# Minibinder swaps against a CarD-like transcriptional regulator

The starting design was a 75-residue minibinder that met a CarD-like transcriptional regulator with its first strand and a helix.

Target: MMYRTGTKVVYPTHGVGWIEAIENKEVGGGPQAFYVVRIIGNGMTILVPTKNAKRVGLREVIEASEIPKILAILKKNDLEISSNWNRRFKDNLERIRTGSLFEVALVLRKLVLLQKERSLSFGEKTMLENVRRLIVSEISHASGIDQERAKVLVEQAVGHYR

Starting design: MSLKDAELLGILFFGGKIILIIYELPDGRFLVVDYDDNGTISVRVVSEDDAVWFSLKLHLVLFRLFREEKRREER

The binder's Ile11 and Phe13 made backbone hydrogen bonds to the target's Leu47 and Thr45, pairing the two strands. Along the helix, the binder's Trp53 lay against the target's Phe89, Leu93, Gly123, Thr126 and Met127.

All structures and binding effects here were computed, not measured. Each mutant was made from the baseline, the best design up to that point, and its swaps were dropped unless it became the new baseline. Swapped residues always belong to the binder.

## 1. Positions 9 and 60

With phenylalanine in place of Leu9 and asparagine in place of Leu60, the binder was predicted to grip the target far less tightly. Strand residue Leu9 had touched the target's Asn52 and Val56, while helix residue Leu60 only grazed the target. No reliable pose emerged, leaving the cause uncertain.

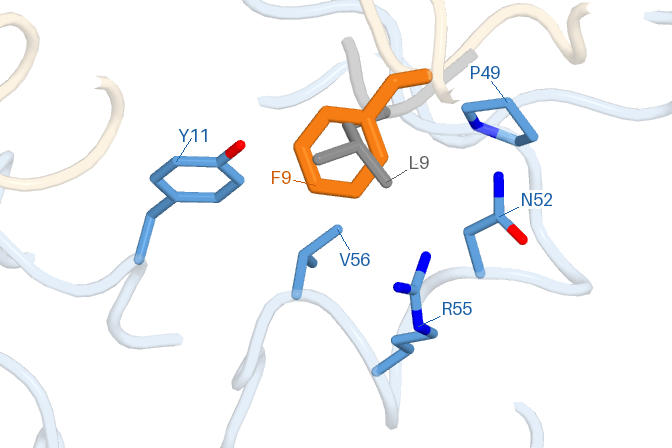
Phenylalanine in place of Leu9 near target Asn52 and Val56, with the old side chain gray, the new one orange and target residues blue. Dashes in these pictures mark polar contacts in a single prediction; the text goes by what most predictions agree on, which may be fewer bonds.

## 2. Positions 9 and 66

Given valine in place of Leu9 and glutamine in place of Phe66, the mutant was expected to fall far short of the baseline in binding. It found no dependable placement. Valine may have been too short for the target's Val56, or polar glutamine a poor substitute for the ring against the target's Gly41 and Asn42.

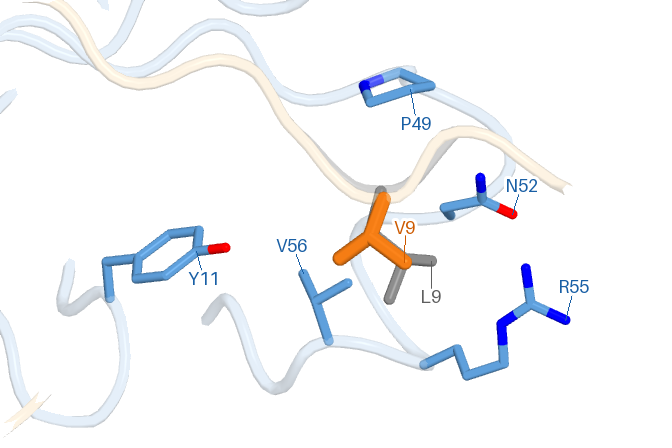
Valine in place of Leu9, near target Asn52 and Val56.

## 3. Positions 14 and 62

For glutamate in place of Phe14 and phenylalanine in place of Leu62, predicted affinity was much lower. The originals had rested on the target's Asn42 and Gly43, and on its Met44, respectively. Either the added charge or the rigid ring could explain why the pose became uncertain.

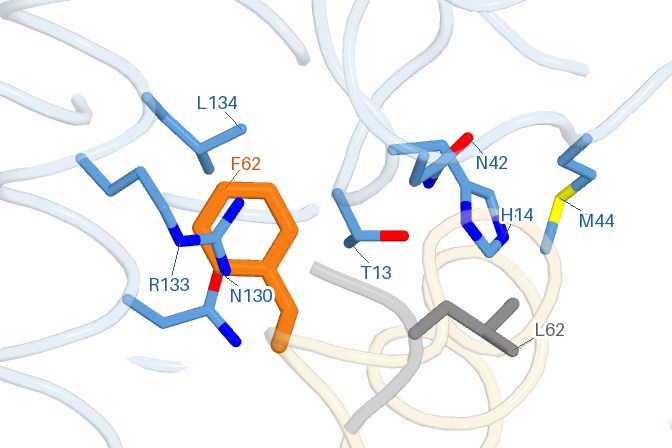
Phenylalanine in place of Leu62, overlaid on the baseline pose near target Asn42 and Met44.

## 4. Positions 48 and 60

Aspartate in place of Glu48 and glutamate in place of Leu60 gave a far weaker modelled grip, with no trustworthy pose. Glu48 had formed a salt bridge with the target's Arg97. Aspartate kept that charge on a shorter arm, while the new glutamate may have been repelled by the target's Glu129.

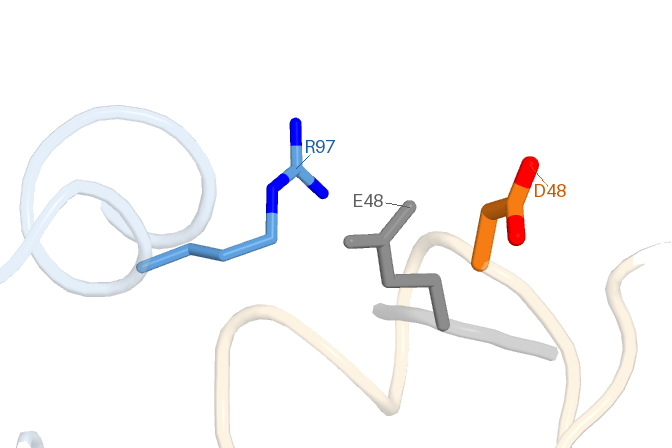
Aspartate in place of Glu48, overlaid on the baseline pose near target Arg97.

## 5. Positions 7 and 9

Given threonine in place of Glu7 and phenylalanine in place of Leu9, binding was expected to trail the baseline badly. Glu7 had made a salt bridge to the target's Lys51 and a hydrogen bond to its Asn52. The complex was unresolved, as in the earlier mutant with Phe9, hinting that the ring fitted poorly.

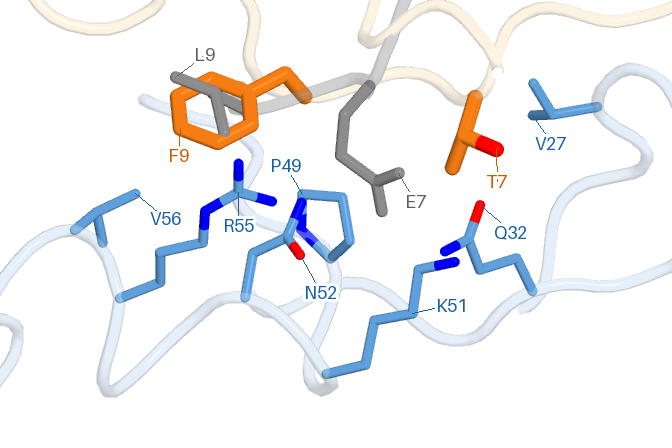
Threonine in place of Glu7 and phenylalanine in place of Leu9, near target Lys51, Asn52 and Val56.

## 6. Positions 55 and 56

With threonine in place of Ser55 and aspartate in place of Leu56, computed affinity fell sharply. Both helix residues had touched the target's Thr13, and Leu56 also met its Asn130. No clear pose remained, plausibly because burying a charge where leucine sat is costly.

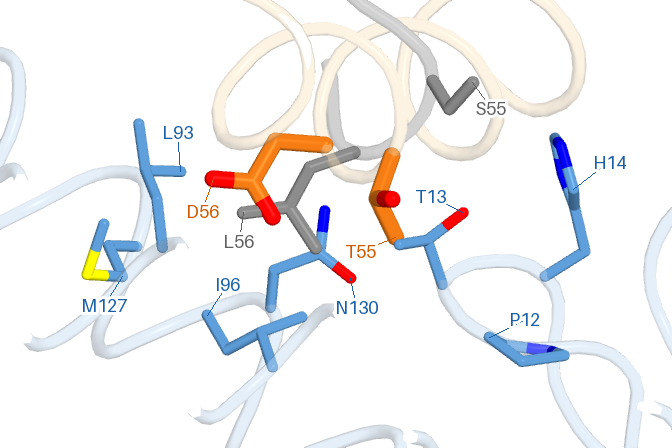
Threonine in place of Ser55 and aspartate in place of Leu56, overlaid on the baseline pose near target Thr13 and Asn130.

## 7. Positions 11 and 62

The form with threonine in place of Ile11 and asparagine in place of Leu62 was predicted to hold on far less tightly. Its placement was uncertain. Threonine could still offer backbone bonds to the target's Leu47, but both swaps removed hydrophobic surface, including that facing the target's Met44.

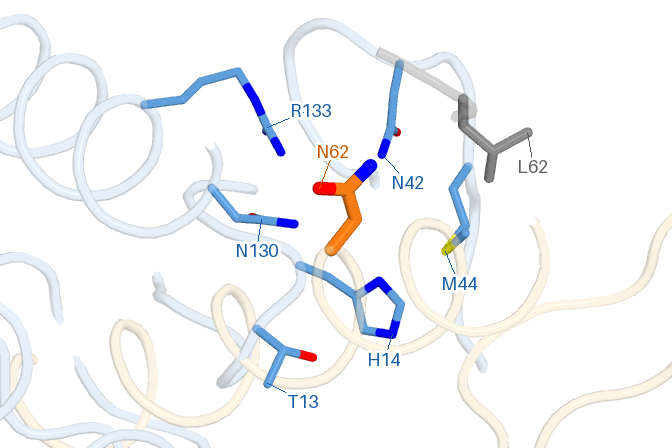
Asparagine in place of Leu62, overlaid on the baseline pose near target Asn42 and Met44.

## 8. Position 52

Given threonine in place of Val52, the mutant was expected to bind far more weakly than the baseline. Valine had nestled against the target's Leu93 and Arg97. Threonine has nearly the same shape, so the loss of a reliable pose suggested that a hydroxyl was unwelcome here.

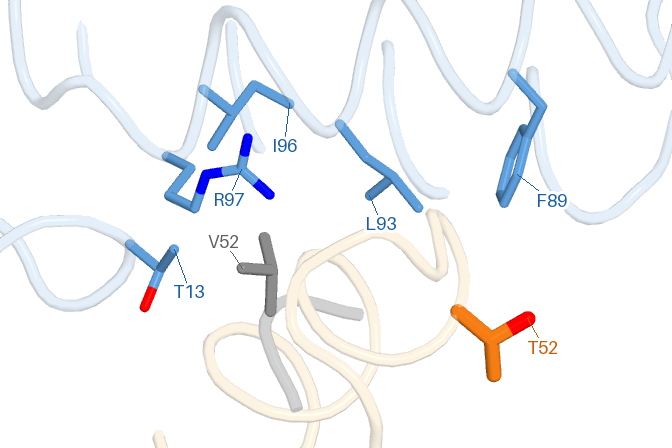
Threonine in place of Val52, overlaid on the baseline pose near target Leu93, Ile96 and Arg97.

## 9. Positions 49 and 53

For asparagine in place of Asp49 and glutamine in place of Trp53, predicted affinity was much lower, with no settled pose. Neutral asparagine could not keep the salt bridge to the target's Lys90, and glutamine probably could not cover tryptophan's broad, largely hydrophobic patch.

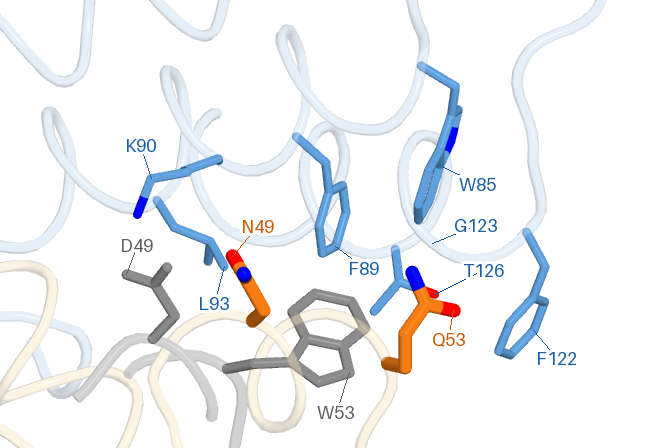
Asparagine in place of Asp49 and glutamine in place of Trp53, overlaid on the baseline pose near target Phe89, Lys90 and Leu93.

## 10. Position 45

Leucine in place of Val45 greatly loosened the predicted grip and left the pose in doubt. This residue on the binder's fourth strand had no steady target contact, so contacts did not explain the result. Valine's stronger preference for strands may have mattered to the fold.

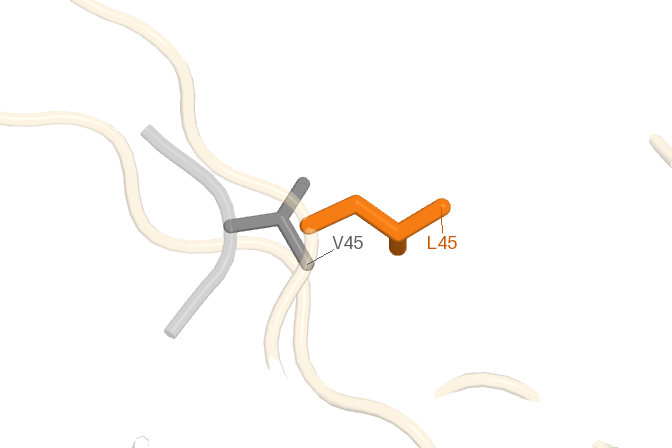
Leucine in place of Val45, with no target residue close enough to draw.

## 11. Position 48

Given lysine in place of Glu48, the mutant was expected to surpass the baseline in binding, and it became the new baseline. Lysine still lay against the target's Arg97, but a like-charge pairing replaced the salt bridge. Elsewhere, the binder's Leu9 gained contact with the target's Arg55 and its Leu56 with the target's Ile96, while its Glu7 lost the bridge to the target's Lys51. The local charges did not explain the gain, though a small change in seating might have.

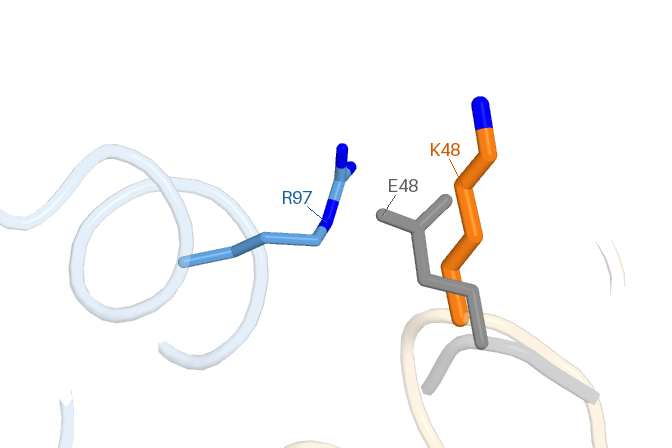
Lysine in place of Glu48, beside target Arg97.

## 12. Positions 8 and 66

With isoleucine in place of Leu8 and alanine in place of Phe66, modelled affinity was far lower. Position 8 traded the target's Phe34 for its Val27, keeping its other contacts. Alanine touched only the target's Asn42, where the ring had also covered Gly41 and Gly43. The binder's Ile11 and Phe63 picked up target Phe34 and Gly41, respectively, but its Glu7 and Leu9 left target Arg55. The new contacts apparently could not compensate.

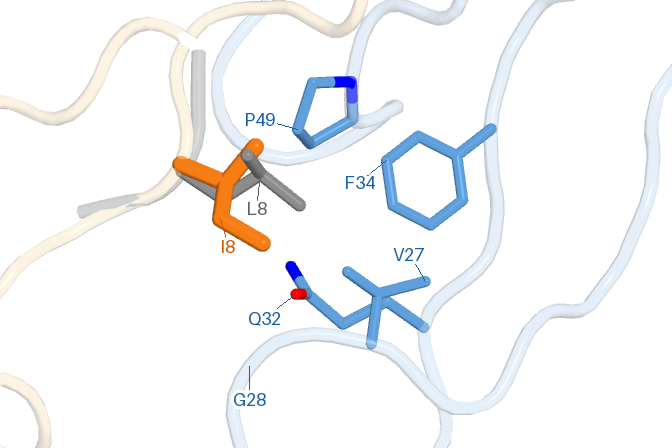
Isoleucine in place of Leu8, near target Val27, Phe34 and Pro49.

## 13. Positions 14 and 24

The form with histidine in place of Phe14 and tyrosine in place of Glu24 was predicted to grip far less tightly. It had no convincing pose. Histidine offered a more polar ring to the target's Gly43, and tyrosine removed the second strand's salt bridge to the target's Arg55. Either could have been responsible.

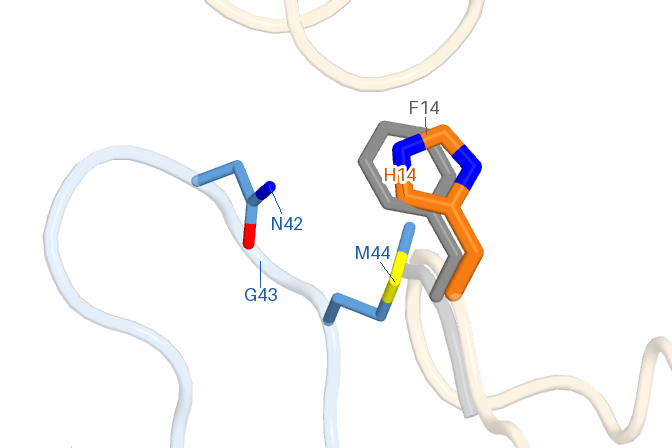
Histidine in place of Phe14, near target Asn42, Gly43 and Met44.

## 14. Positions 49 and 53

Given leucine in place of Asp49 and threonine in place of Trp53, binding was expected to fall well below the baseline. Leucine removed a like-charge encounter with the target's Glu94, but also the bridge to its Lys90. Threonine was probably too small to replace tryptophan, and no firm pose emerged.

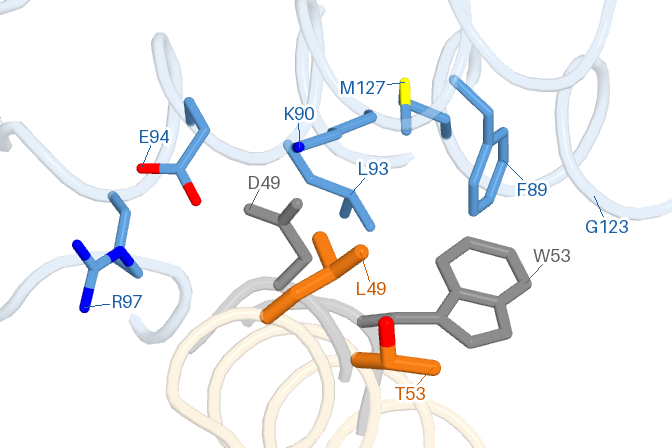
Leucine in place of Asp49 and threonine in place of Trp53, near target Phe89, Lys90 and Glu94.

## 15. Position 8

For phenylalanine in place of Leu8, computed affinity was much lower and the placement unreliable. Leucine had fitted against the target's Phe34 and Pro49. Since isoleucine had also appeared in a weaker mutant, this spot seemed to select for shape as well as hydrophobicity.

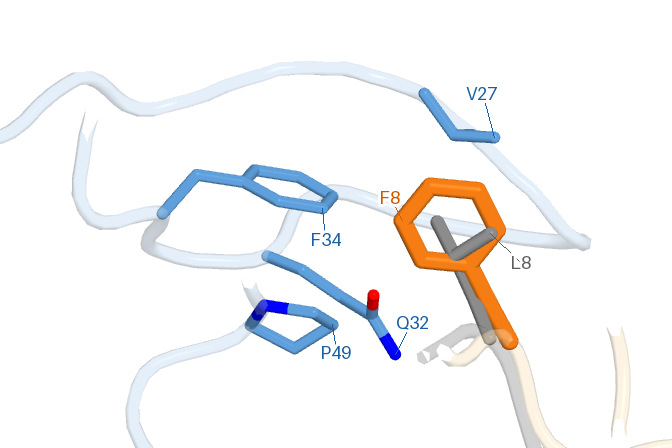
Phenylalanine in place of Leu8, near target Phe34 and Pro49.

## 16. Positions 62 and 63

With methionine in place of Leu62 and isoleucine in place of Phe63, the binder was predicted to grip more tightly, and this mutant became the baseline. Methionine kept contact with the target's Met44, isoleucine kept its Arg133, and both added its Asn42. The binder's Leu58 and Leu60 also settled against the target's His14 and Asn130, respectively. Flexible methionine may have fitted where phenylalanine and asparagine had not, but neither swap was tested alone.

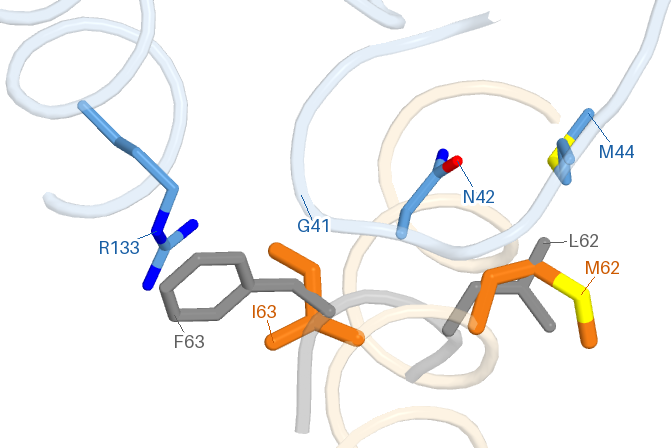
Methionine in place of Leu62 and isoleucine in place of Phe63, near target Asn42, Met44 and Arg133.

## 17. Positions 52 and 53

Given glutamate in place of Val52 and asparagine in place of Trp53, the mutant was expected to lag far behind the baseline in binding. No credible pose remained. Both swaps presented polar groups to the hydrophobic surface around the target's Leu93, a likely mismatch.

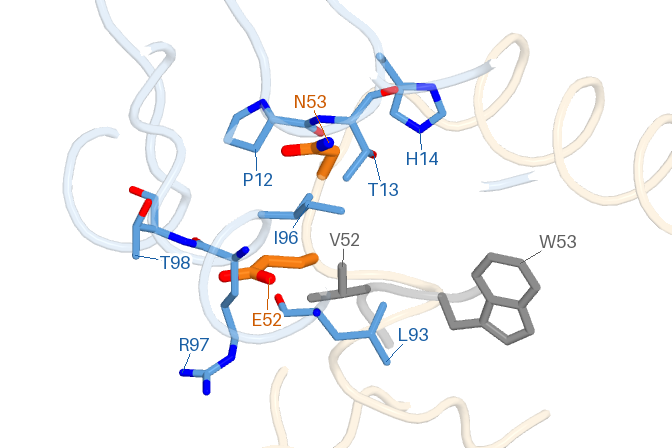
Glutamate in place of Val52 and asparagine in place of Trp53, overlaid on the baseline pose near target Leu93, Ile96 and Arg97.

## 18. Positions 9 and 55

For valine in place of Leu9 and threonine in place of Ser55, predicted affinity dropped steeply and the pose was undetermined. Leucine had reached the target's Arg55 and Val56, while serine now hydrogen-bonded to its Thr13 and His14. Valine's shorter reach or threonine's extra methyl may have spoiled the fit.

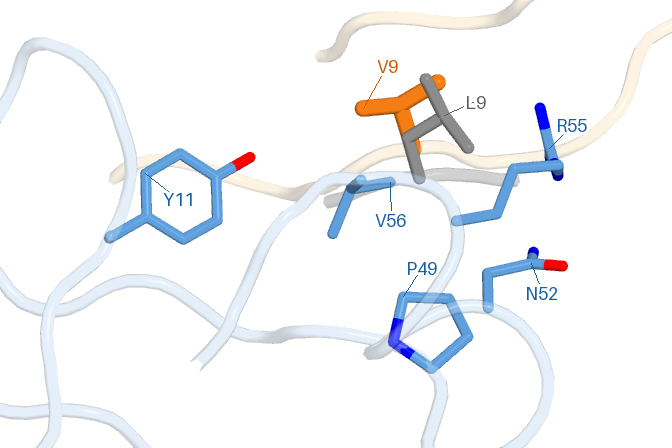
Valine in place of Leu9, near target Arg55 and Val56.

## 19. Positions 7 and 63

Asparagine in place of Glu7 and glutamate in place of Ile63 tightened the predicted grip, and both were kept. Asparagine preserved the hydrogen bond to the target's Asn52, while glutamate only brushed its Gly41, Asn42 and Arg133. The binder's His59 gained packing and a hydrogen bond with target Arg133, which may have helped. The binder's Leu9 shifted from target Arg55 to Asn52, and its Leu58 left target His14. Neither swap could be credited separately.

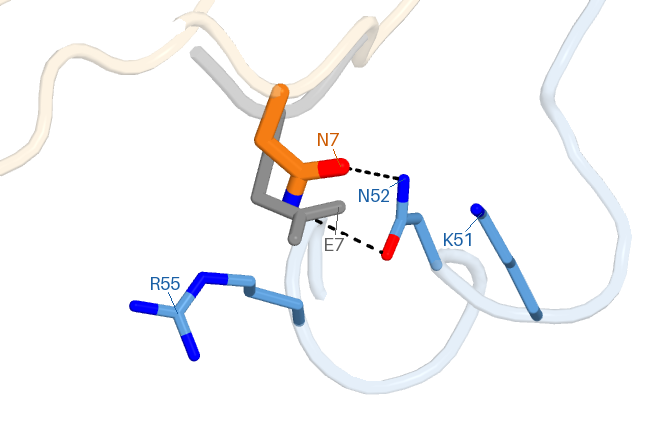
Asparagine in place of Glu7, near target Lys51, Asn52 and Arg55.

## What the target favored

The best design came from mutant 19 and carried Asn7, Lys48, Met62 and Glu63. It had a confidently modelled interface and was predicted to bind far better than the start.

Final design: MSLKDANLLGILFFGGKIILIIYELPDGRFLVVDYDDNGTISVRVVSKDDAVWFSLKLHLVMERLFREEKRREER

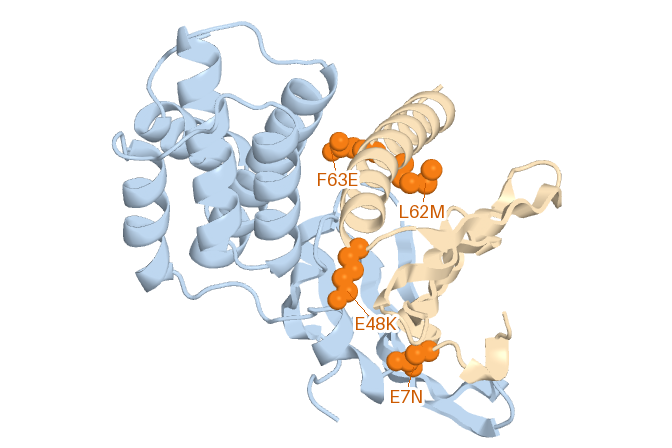
The whole final complex, with the target pale blue, the binder pale orange and side chains that differ from the start as orange spheres.

On the binder's strands, the predictions favored leucines at 8 and 9, backbone pairing through 11 and 13, and a hydrogen-bonding side chain at 7. The best design also kept Phe14 against the target's Gly43 and Glu24 bridging its Arg55.

On the helix, they favored hydrophobic Val52, Trp53 and Leu56 facing the target surface around Leu93 and Ile96, with acidic Asp49 beside target Lys90. Small Ser55 and polar His59 supplied hydrogen bonds around target His14, while flexible Met62 and aromatic Phe66 covered the target's Asn42 loop. Position 48 needed no acid, and position 63 tolerated one.

The predictions argued against polar groups in the helix's hydrophobic patch and against reshaping the strand leucines. Most of that evidence came from paired swaps, but the single changes at 8, 45 and 52 suggested that even conservative ones could be costly.